A single tryptophan occurs in the target, a RepL domain-containing plasmid replication protein from Pachyviridae, and it sits on a helix within the binding site. A helical minibinder of 63 residues was set against that site. All structures and binding outcomes here came from computational prediction, and none was measured experimentally.

Target: MDGRKLLAEIDAYASKCWRRINTHYGYFTYSFSSYRHKVMIDDLKMKELINDCEEGKISYQDIVFFIKIVTMLKFSREFHEAAVVRITKEDMKGFCNNNSYKSSKEKLIEYKLLIPTISRNHFIINPRYINKFYKTKVDMSPEDFKEYKEKRLNKE

Starting binder: MSAEGIDANNEDAVLAAVLTRYAELVRGFKELGDEELVEEVRSVFRAILRKNGVDPSILDYVE

The predicted pose of the binder on its target:
Amino acid sequence: MDGRKLLAEIDAYASKCWRRINTHYGYFTYSFSSYRHKVMIDDLKMKELINDCEEGKISYQDIVFFIKIVTMLKFSREFHEAAVVRITKEDMKGFCNNNSYKSSKEKLIEYKLLIPTISRNHFIINPRYINKFYKTKVDMSPEDFKEYKEKRLNKE
Amino acid sequence: MSAEGIDANNEDAVLAAVLTRYAELVRGFKELGDEELVEEVRSVFRAILRKNGVDPSILDYVE
């Protein structure tokens, strides 16, 4: 695939969508997750994951294993700052044994916390749970802001 | 679209960036309660992925 062409087409459409979303809300949304050693957590999806753990569907150890993997994200440069990690048994040495490593990794893929890629031992951390995305700040017109405030106060 | 350093030659990084943008838009339109626009985003992203030779089923991971 031509990655530059793909991203350009996606961003052209996404820009139109963000204009529509921001016009409706009538304010900027602004977030940095590539800031040093920080990620954004989707609190509702993480709560769902914890509930699954309480129901015995995924183990406490599997969740801690996932968090350990998230700590392997690279933040030193914007390049490769997409949530892609390479995971090996060696990276997890001292954290878990070989059986736990295989079992936990398979569970994280099953629960879609890790998304397999074409590259061996490389995974995308599912942005529905944890991500490093930006939202673009867009100025609101005075008319749109007035409308937004009225809708918010009226609790429709 | 700030100075995000995505290596366009790294397919894994490109796919991660696409999934992040998708998840962001779906969340935004769901917060607006506009399921019609959520379905539009899905359809358009799938079409763009197919056009570029990418299996659109990867989007199912972030739904």
């Amino acid at each position: 695939m031509d990655g530059r062409k793909l991203l350009a087409e996606i961003d052209a459409y996404a820009s139109k969508c963000w204009r529509r979303i921001n016009t409706h809300y009538g304010y900027f949304t602004y977030s940095f997750s590539s800031y040093r050693h920080k990620v954004m957590i989707d609190d509702l999806k993480m709560k769902e994951l914890i509930n699954d753990c309480e129901e015995g569907k995924i183990s406490y150890q599997d969740i801690v294993f996932f968090i350990k993997i998230v700590t392997m994200l690279k933040f030193s440069r914007e390049f490769h700052e997409a949530a892609v990690v390479r995971i090996t048994k060696e990276d997890m040495k001292g954290f878990c044994n070989n059986n736990s490593y295989k079992s936990s990794k398979e569970k994280l893929i099953e629960y879609k916390l890790l998304i397999p890629t074409i590259s061996r031992n490389h995974f995308i951390i599912n942005p529905r749970y944890i991500n490093k995305f930006y939202k673009t700040k867009v100025d609101m017109s005075p008319e749109d802001f007035k409308e937004y405030k009225e809708k918010r106060l009226n609790k429709e | 679209m700030s100075a995000e350093g995505i290596d366009a030659n790294n397919e894994d990084a490109v796919l991660a960036a696409v999934l992040t943008r998708y998840a962001e838009l779906v969340r935004g339109f769901k917060e607006l309660g506009d399921e019609e626009l959520v379905e539009e985003v899905r359809s358009v992203f799938r079409a763009i992925l197919r056009k570029n030779g990418v299996d659109p089923s990867i989007l199912d991971y972030v739904e």

Each step made two swaps in the baseline, the best design up to that point. Swapped residues are the binder's, and target residues are labelled as such.

## Step 1: positions 32 and 37

With glutamate in place of Leu32 and aspartate in place of Leu37, the variant was predicted to be the stronger binder. Leu37, in the second helix, had only rested against target Arg20, whereas aspartate formed a salt bridge with it, a plausible source of the gain. Glu32, ending the first helix, kept target His24 but gave up Ile21 and Tyr25. Both swaps entered the baseline.

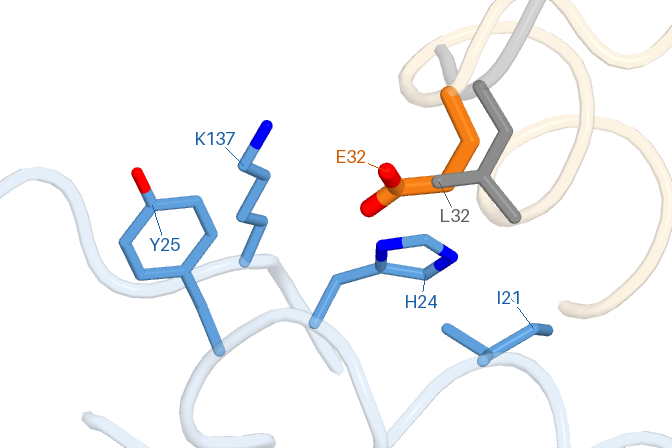
Glutamate in place of Leu32 near target Ile21, His24, Tyr25 and Lys137, with the old side chain gray, the new one orange and the target's residues blue. In every panel, a dashed line is a polar contact in that particular model; a bond that most other predictions lack is treated as absent in the text.

## Step 2: positions 31 and 61

Lysine in place of Glu31 and proline in place of Tyr61 were expected to weaken binding greatly. Tyr61, in the third helix, had lain against target Lys112, Ile115 and Pro116, with a backbone hydrogen bond to Asn126. Proline lost all of this, and the binder shifted. Position 31 hardly reached the target either way, making proline the likelier cause.

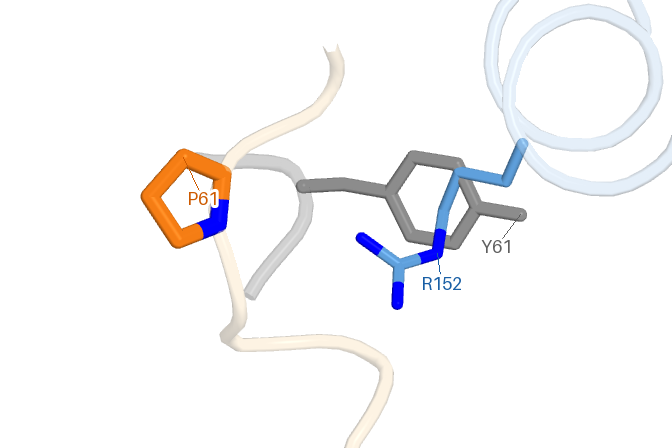
Proline in place of Tyr61 near target Arg152, with the old binder laid onto the new pose.

## Step 3: positions 16 and 54

After glutamate in place of Ala16 and phenylalanine in place of Val54, predicted binding deteriorated sharply. Ala16, in the first helix, had fitted against target Ala82 and Ile124, and loop residue Val54 against target Met1. The variant could not be placed reliably, so crowding by the larger side chains was only a guess.

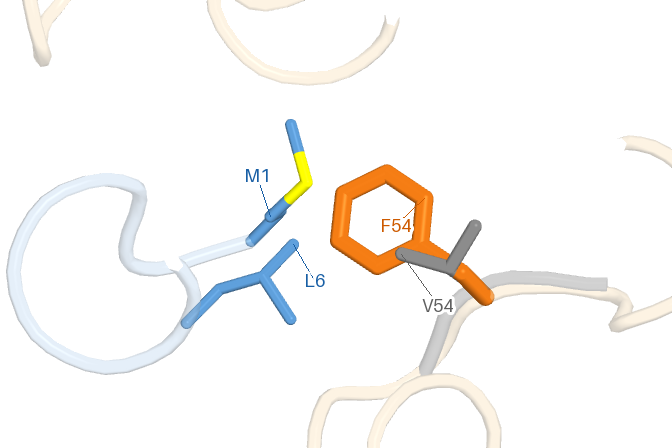
Phenylalanine in place of Val54 near target Met1 and Leu6, with the variant laid onto the earlier pose.

## Step 4: positions 20 and 45

With isoleucine in place of Thr20 and methionine in place of Phe45, the modelled interface was plausibly as stable as before. Isoleucine settled against target Pro127, which threonine had only grazed. Methionine covered target Ile10 and Tyr13 as phenylalanine had, suggesting that an aromatic ring was optional there. Neither swap was kept.

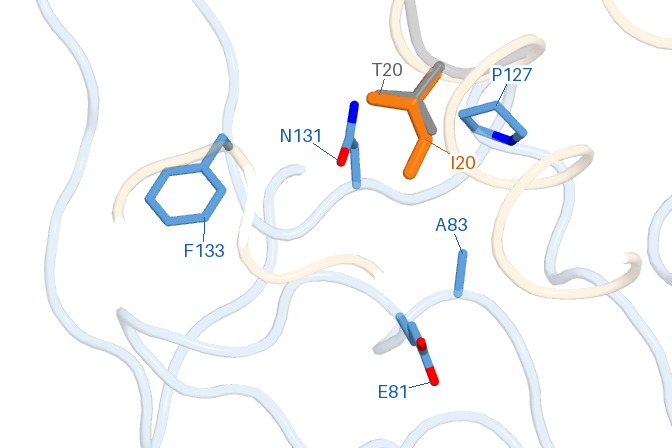
Isoleucine in place of Thr20 near target Glu81, Pro127, Asn131 and Phe133.

## Step 5: positions 14 and 32

Glutamate in place of Val14 and serine in place of Glu32 looked like a downgrade in silico. Val14, in the first helix, had nestled among target Met1, Gly3, Leu6 and Leu7. Glutamate kept only Gly3 and Leu7, and its charge probably suited this nonpolar patch poorly. Serine lost target His24.

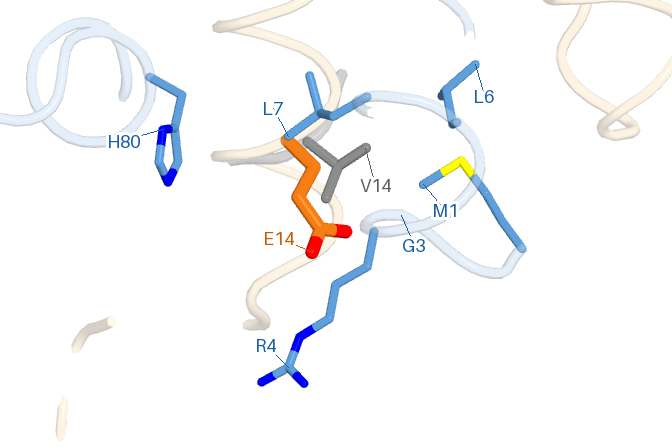
Glutamate in place of Val14 near target Met1, Gly3, Leu6 and Leu7.

## Step 6: positions 11 and 45

Tryptophan in place of Glu11 and lysine in place of Phe45 left the predicted hold far looser. Tryptophan abandoned target Ile118 for the target's amino terminus, where binder Val14 lost its contact with target Met1. Lysine still met target Ile10 and Tyr13, even hydrogen-bonding to the Ile10 backbone, but burying its charge may have been costly.

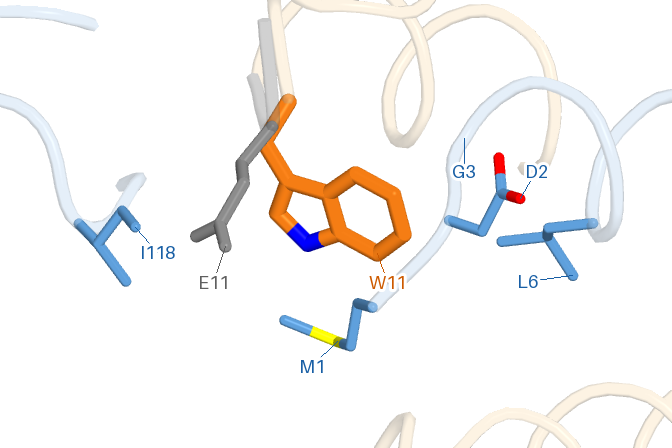
Tryptophan in place of Glu11 near target Met1, Asp2, Gly3, Leu6 and Ile118.

## Step 7: positions 23 and 37

The variant with serine in place of both Ala23 and Asp37 was computed to be neither stronger nor weaker. Ser23 touched target Pro127 as alanine had, and Ser37 replaced the salt bridge to target Arg20 with a hydrogen bond. A neutral polar partner apparently served that arginine too. The baseline stood.

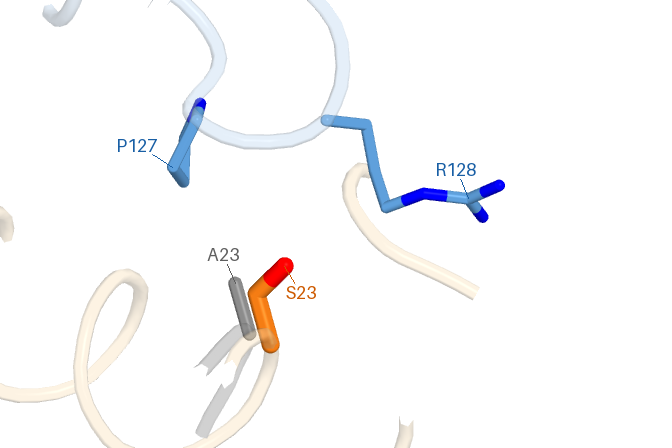
Serine in place of Ala23 near target Pro127 and Arg128.

## Step 8: positions 1 and 16

Isoleucine in place of Met1 and arginine in place of Ala16 were predicted to make binding weaker. Isoleucine reached target Trp18, where methionine had held nothing steadily. Arginine added a salt bridge to target Glu81 and hydrogen bonds to the target backbone, but binder Asp12 lost its bond to target Ser119. Accommodating the long side chain may have cost more than it returned.

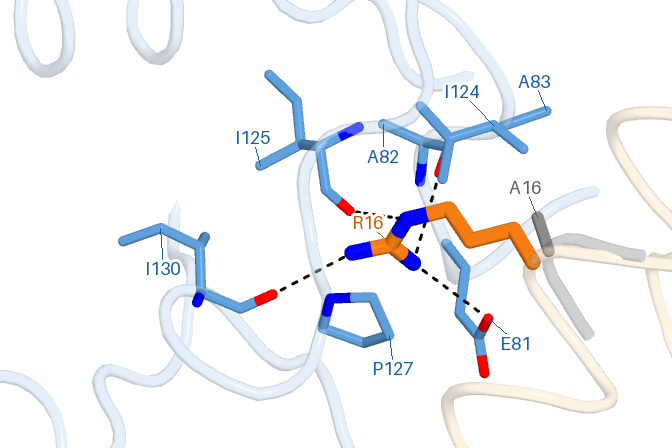
Arginine in place of Ala16 near target Glu81, Ala82, Ala83 and Ile124.

## Step 9: positions 25 and 62

Following methionine in place of Leu25 and tryptophan in place of Val62, modelled binding fell steeply. Leu25, in the first helix, had contacted target Ala14, Cys17 and Trp18, and methionine exchanged Trp18 for Tyr13 and Ile21. Trp62 traded target Pro127 for Arg128. The binder moved, and either swap could have displaced it.

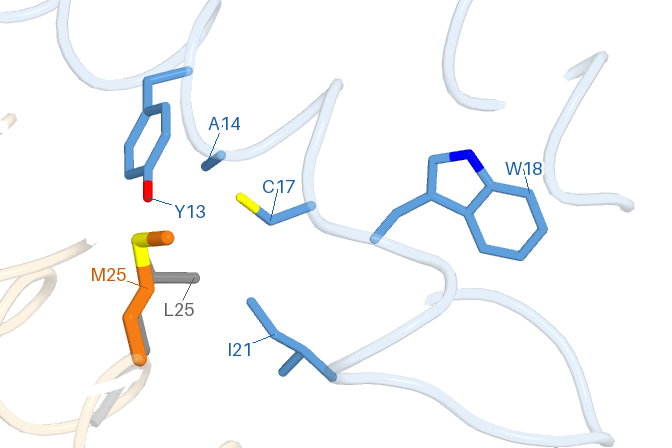
Methionine in place of Leu25 near target Tyr13, Ala14, Cys17, Trp18 and Ile21.

## Step 10: positions 25 and 37

With glutamate in place of Leu25 and lysine in place of Asp37, the predicted interface was plausibly much less stable. Glutamate retained only target Trp18 from leucine's nonpolar patch. Lysine lost the salt bridge to target Arg20, which would tend to repel it. Binder Arg21 also let go of target Ile10.

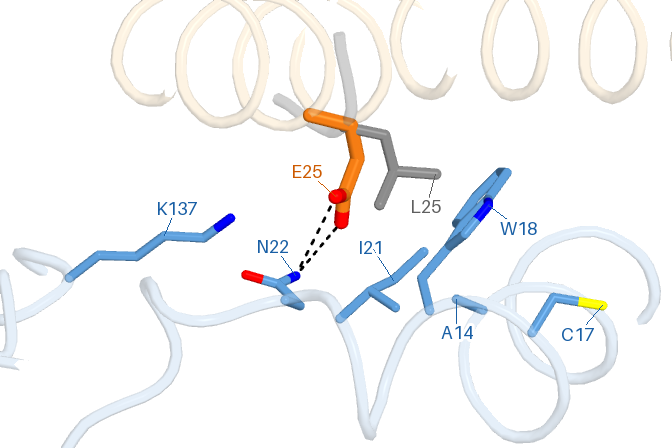
Glutamate in place of Leu25 near target Ala14, Cys17, Trp18 and Ile21.

## Step 11: positions 17 and 28

Glycine in place of Ala17 and threonine in place of Gly28 looked like a major upgrade in the model. Gly28, in the first helix, had merely brushed target Ile21. Threonine, offering both a methyl and a hydroxyl, fitted against target Trp18, Ile21 and Lys135 and hydrogen-bonded to the lysine. Position 17 stayed marginal, so threonine seemed the likelier contributor, though it was not tested alone. Both swaps joined the baseline.

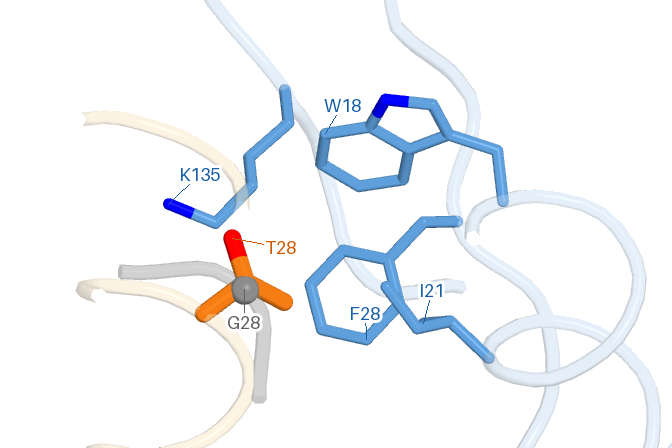
Threonine in place of Gly28 near target Trp18, Ile21, Phe28 and Lys135.

## Step 12: positions 6 and 15

Against this new baseline, glutamate in place of Ile6 and valine in place of Leu15 gave a looser computed hold. Ile6, in the opening loop, had leaned on target Leu7 and Glu81. Glutamate held neither, perhaps repelled by the acidic one. Valine touched target Ile124 instead of leucine's partner, Met1.

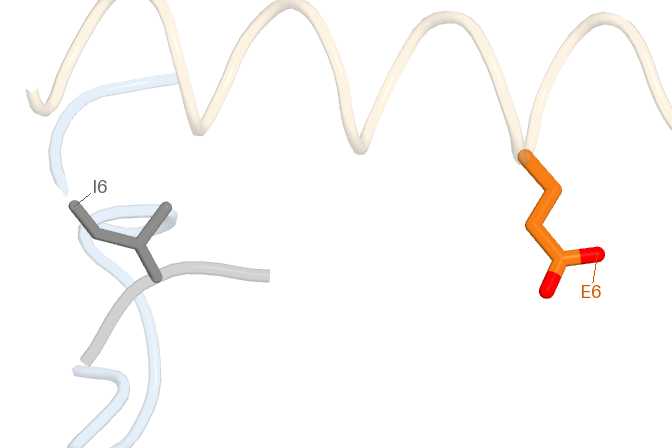
Glutamate in place of Ile6, with the old binder laid onto the new pose.

## Step 13: positions 14 and 32

Proline in place of Val14 and aspartate in place of Glu32 produced a far weaker predicted binder. Proline lost target Met1 and Leu6 while gaining Phe79, and may have distorted the helix. Glu32 had by now formed a salt bridge with target Lys137, but the shorter aspartate kept only its contact with Tyr25.

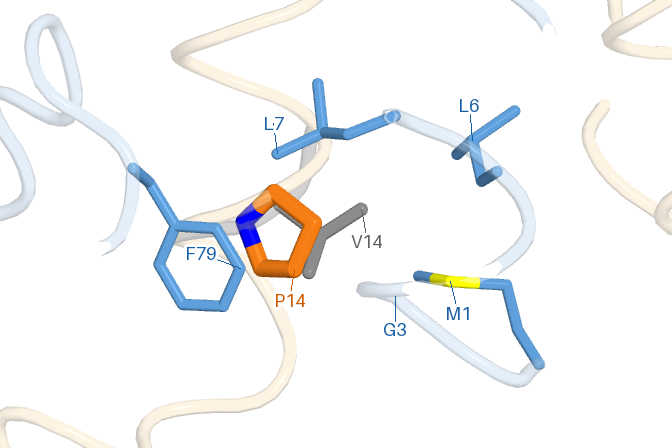
Proline in place of Val14 near target Met1, Gly3, Leu6, Leu7 and Phe79.

## Step 14: positions 5 and 45

Serine in place of Gly5 and tyrosine in place of Phe45 were expected to leave binding about the same. Serine gave up a backbone hydrogen bond to target Glu81, apparently at little cost. Tyrosine preserved the packing on target Ile10 and Tyr13, again suggesting room for various large, uncharged side chains. Neither was carried forward.

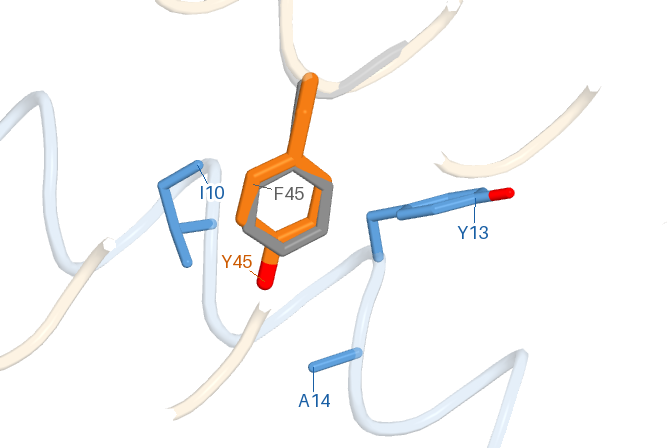
Tyrosine in place of Phe45 near target Ile10, Tyr13 and Ala14.

## Step 15: positions 14 and 63

After phenylalanine in place of Val14 and serine in place of Glu63, predicted binding declined. The terminal serine gained a backbone hydrogen bond to target Arg128. Phenylalanine reached target Arg4 but, like glutamate and proline before it, lost Met1 and Leu6. This patch seemed to require valine's compact shape as well as its nonpolar character.

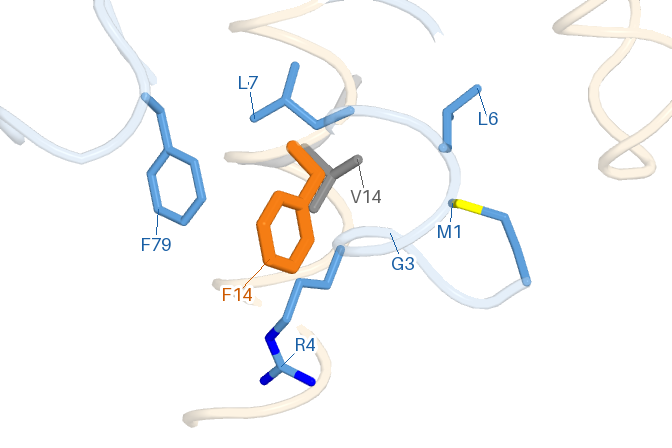
Phenylalanine in place of Val14 near target Met1, Gly3, Arg4, Leu6 and Leu7.

## Step 16: positions 16 and 32

With isoleucine in place of Ala16 and threonine in place of Glu32, the modelled interface appeared far less stable. Isoleucine added contacts with target Glu81 and Ala83, while binder Ile6 and Ala8 came away from the target, possibly through crowding. Threonine also forfeited the salt bridge to target Lys137.

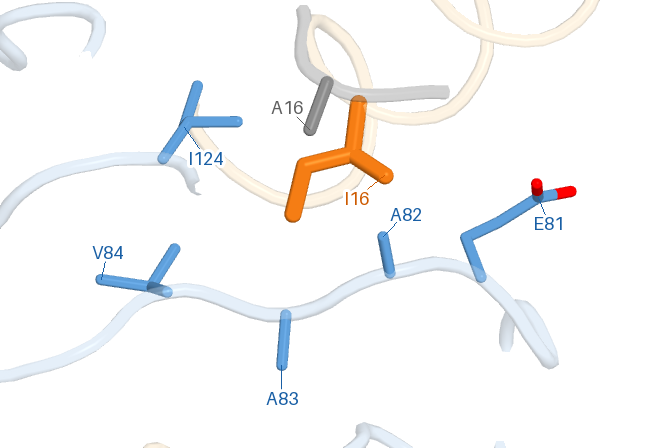
Isoleucine in place of Ala16 near target Glu81, Ala82, Ala83, Val84 and Ile124.

## Step 17: positions 13 and 62

Glutamate in place of both Ala13 and Val62 looked like a step down in the prediction. Glu13 pressed on target Ala82, which alanine had scarcely reached. Glu62 kept target Arg128 but lost Pro127, as did binder Leu19 and Thr20. Weaker nonpolar cover over that proline may have been responsible.

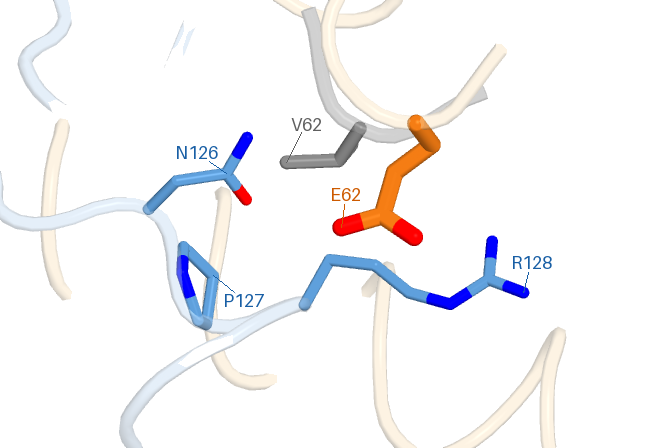
Glutamate in place of Val62 near target Asn126, Pro127 and Arg128.

## Step 18: positions 2 and 16

Histidine in place of Ser2 and leucine in place of Ala16 loosened the predicted hold greatly. Position 2 contributed little in either form. Leucine lost target Ala82 while reaching Glu81, Ala83 and Pro127, and binder Asp12 lost its hydrogen bonds to target Thr117 and Ser119. Every enlargement of Ala16 had accompanied a setback, suggesting limited space.

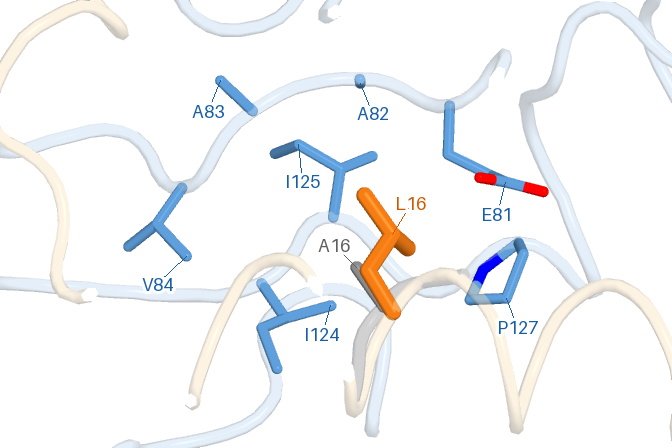
Leucine in place of Ala16 near target Glu81, Ala82, Ala83, Ile124 and Pro127.

## Step 19: positions 5 and 28

The variant with serine in place of Gly5 and arginine in place of Thr28 was predicted to bind more weakly. Serine again lost the bond to target Glu81, but that had been tolerated in step 14, pointing to arginine. It kept target Trp18 and Ile21 yet lost the hydrogen bond to Lys135, whose positive charge probably opposed its own.

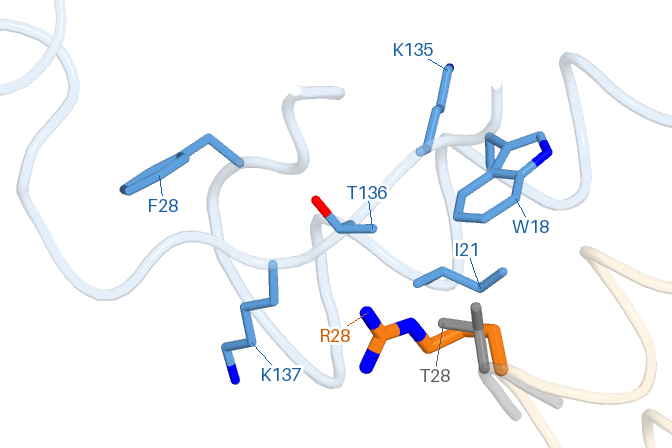
Arginine in place of Thr28 near target Trp18, Ile21, Lys135 and Lys137.

## What the target wants from a binder

The best design came from step 11 and carried Gly17, Thr28, Glu32 and Asp37. It was predicted to bind far better than the starting design, with a confidently modelled interface.

Final binder: MSAEGIDANNEDAVLAGVLTRYAELVRTFKEEGDEEDVEEVRSVFRAILRKNGVDPSILDYVE

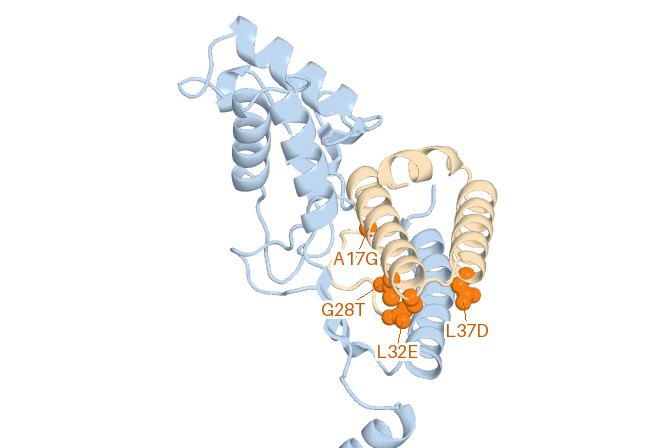
The whole final complex, with the target pale blue, the binder pale orange and side chains that differ from the start as orange spheres.

The predictions favored a closely fitted nonpolar core: binder Val14 at the target's amino terminus, a small Ala16 against target Ala82 and Ile124, and Leu25 beside target Trp18. Binder position 45 accepted phenylalanine, methionine or tyrosine over target Ile10 and Tyr13, while Ile6, Tyr61 and Val62 seemed worth preserving near the chain's ends.

Around that core, they favored threonine at binder position 28, linking target Trp18 and Ile21 to Lys135. They also favored a glutamate at 32 to reach target Lys137, aspartate or serine at 37 for target Arg20, and intact hydrogen bonds from binder Asp12 to target Thr117 and Ser119.

With swaps always paired, individual blame remained an inference. Still, the predictions argued against enlarging position 16, putting charge at 14, 25 or 45, introducing proline at 14 or 61, and placing positive side chains at 28 or 37, opposite the target's basic residues.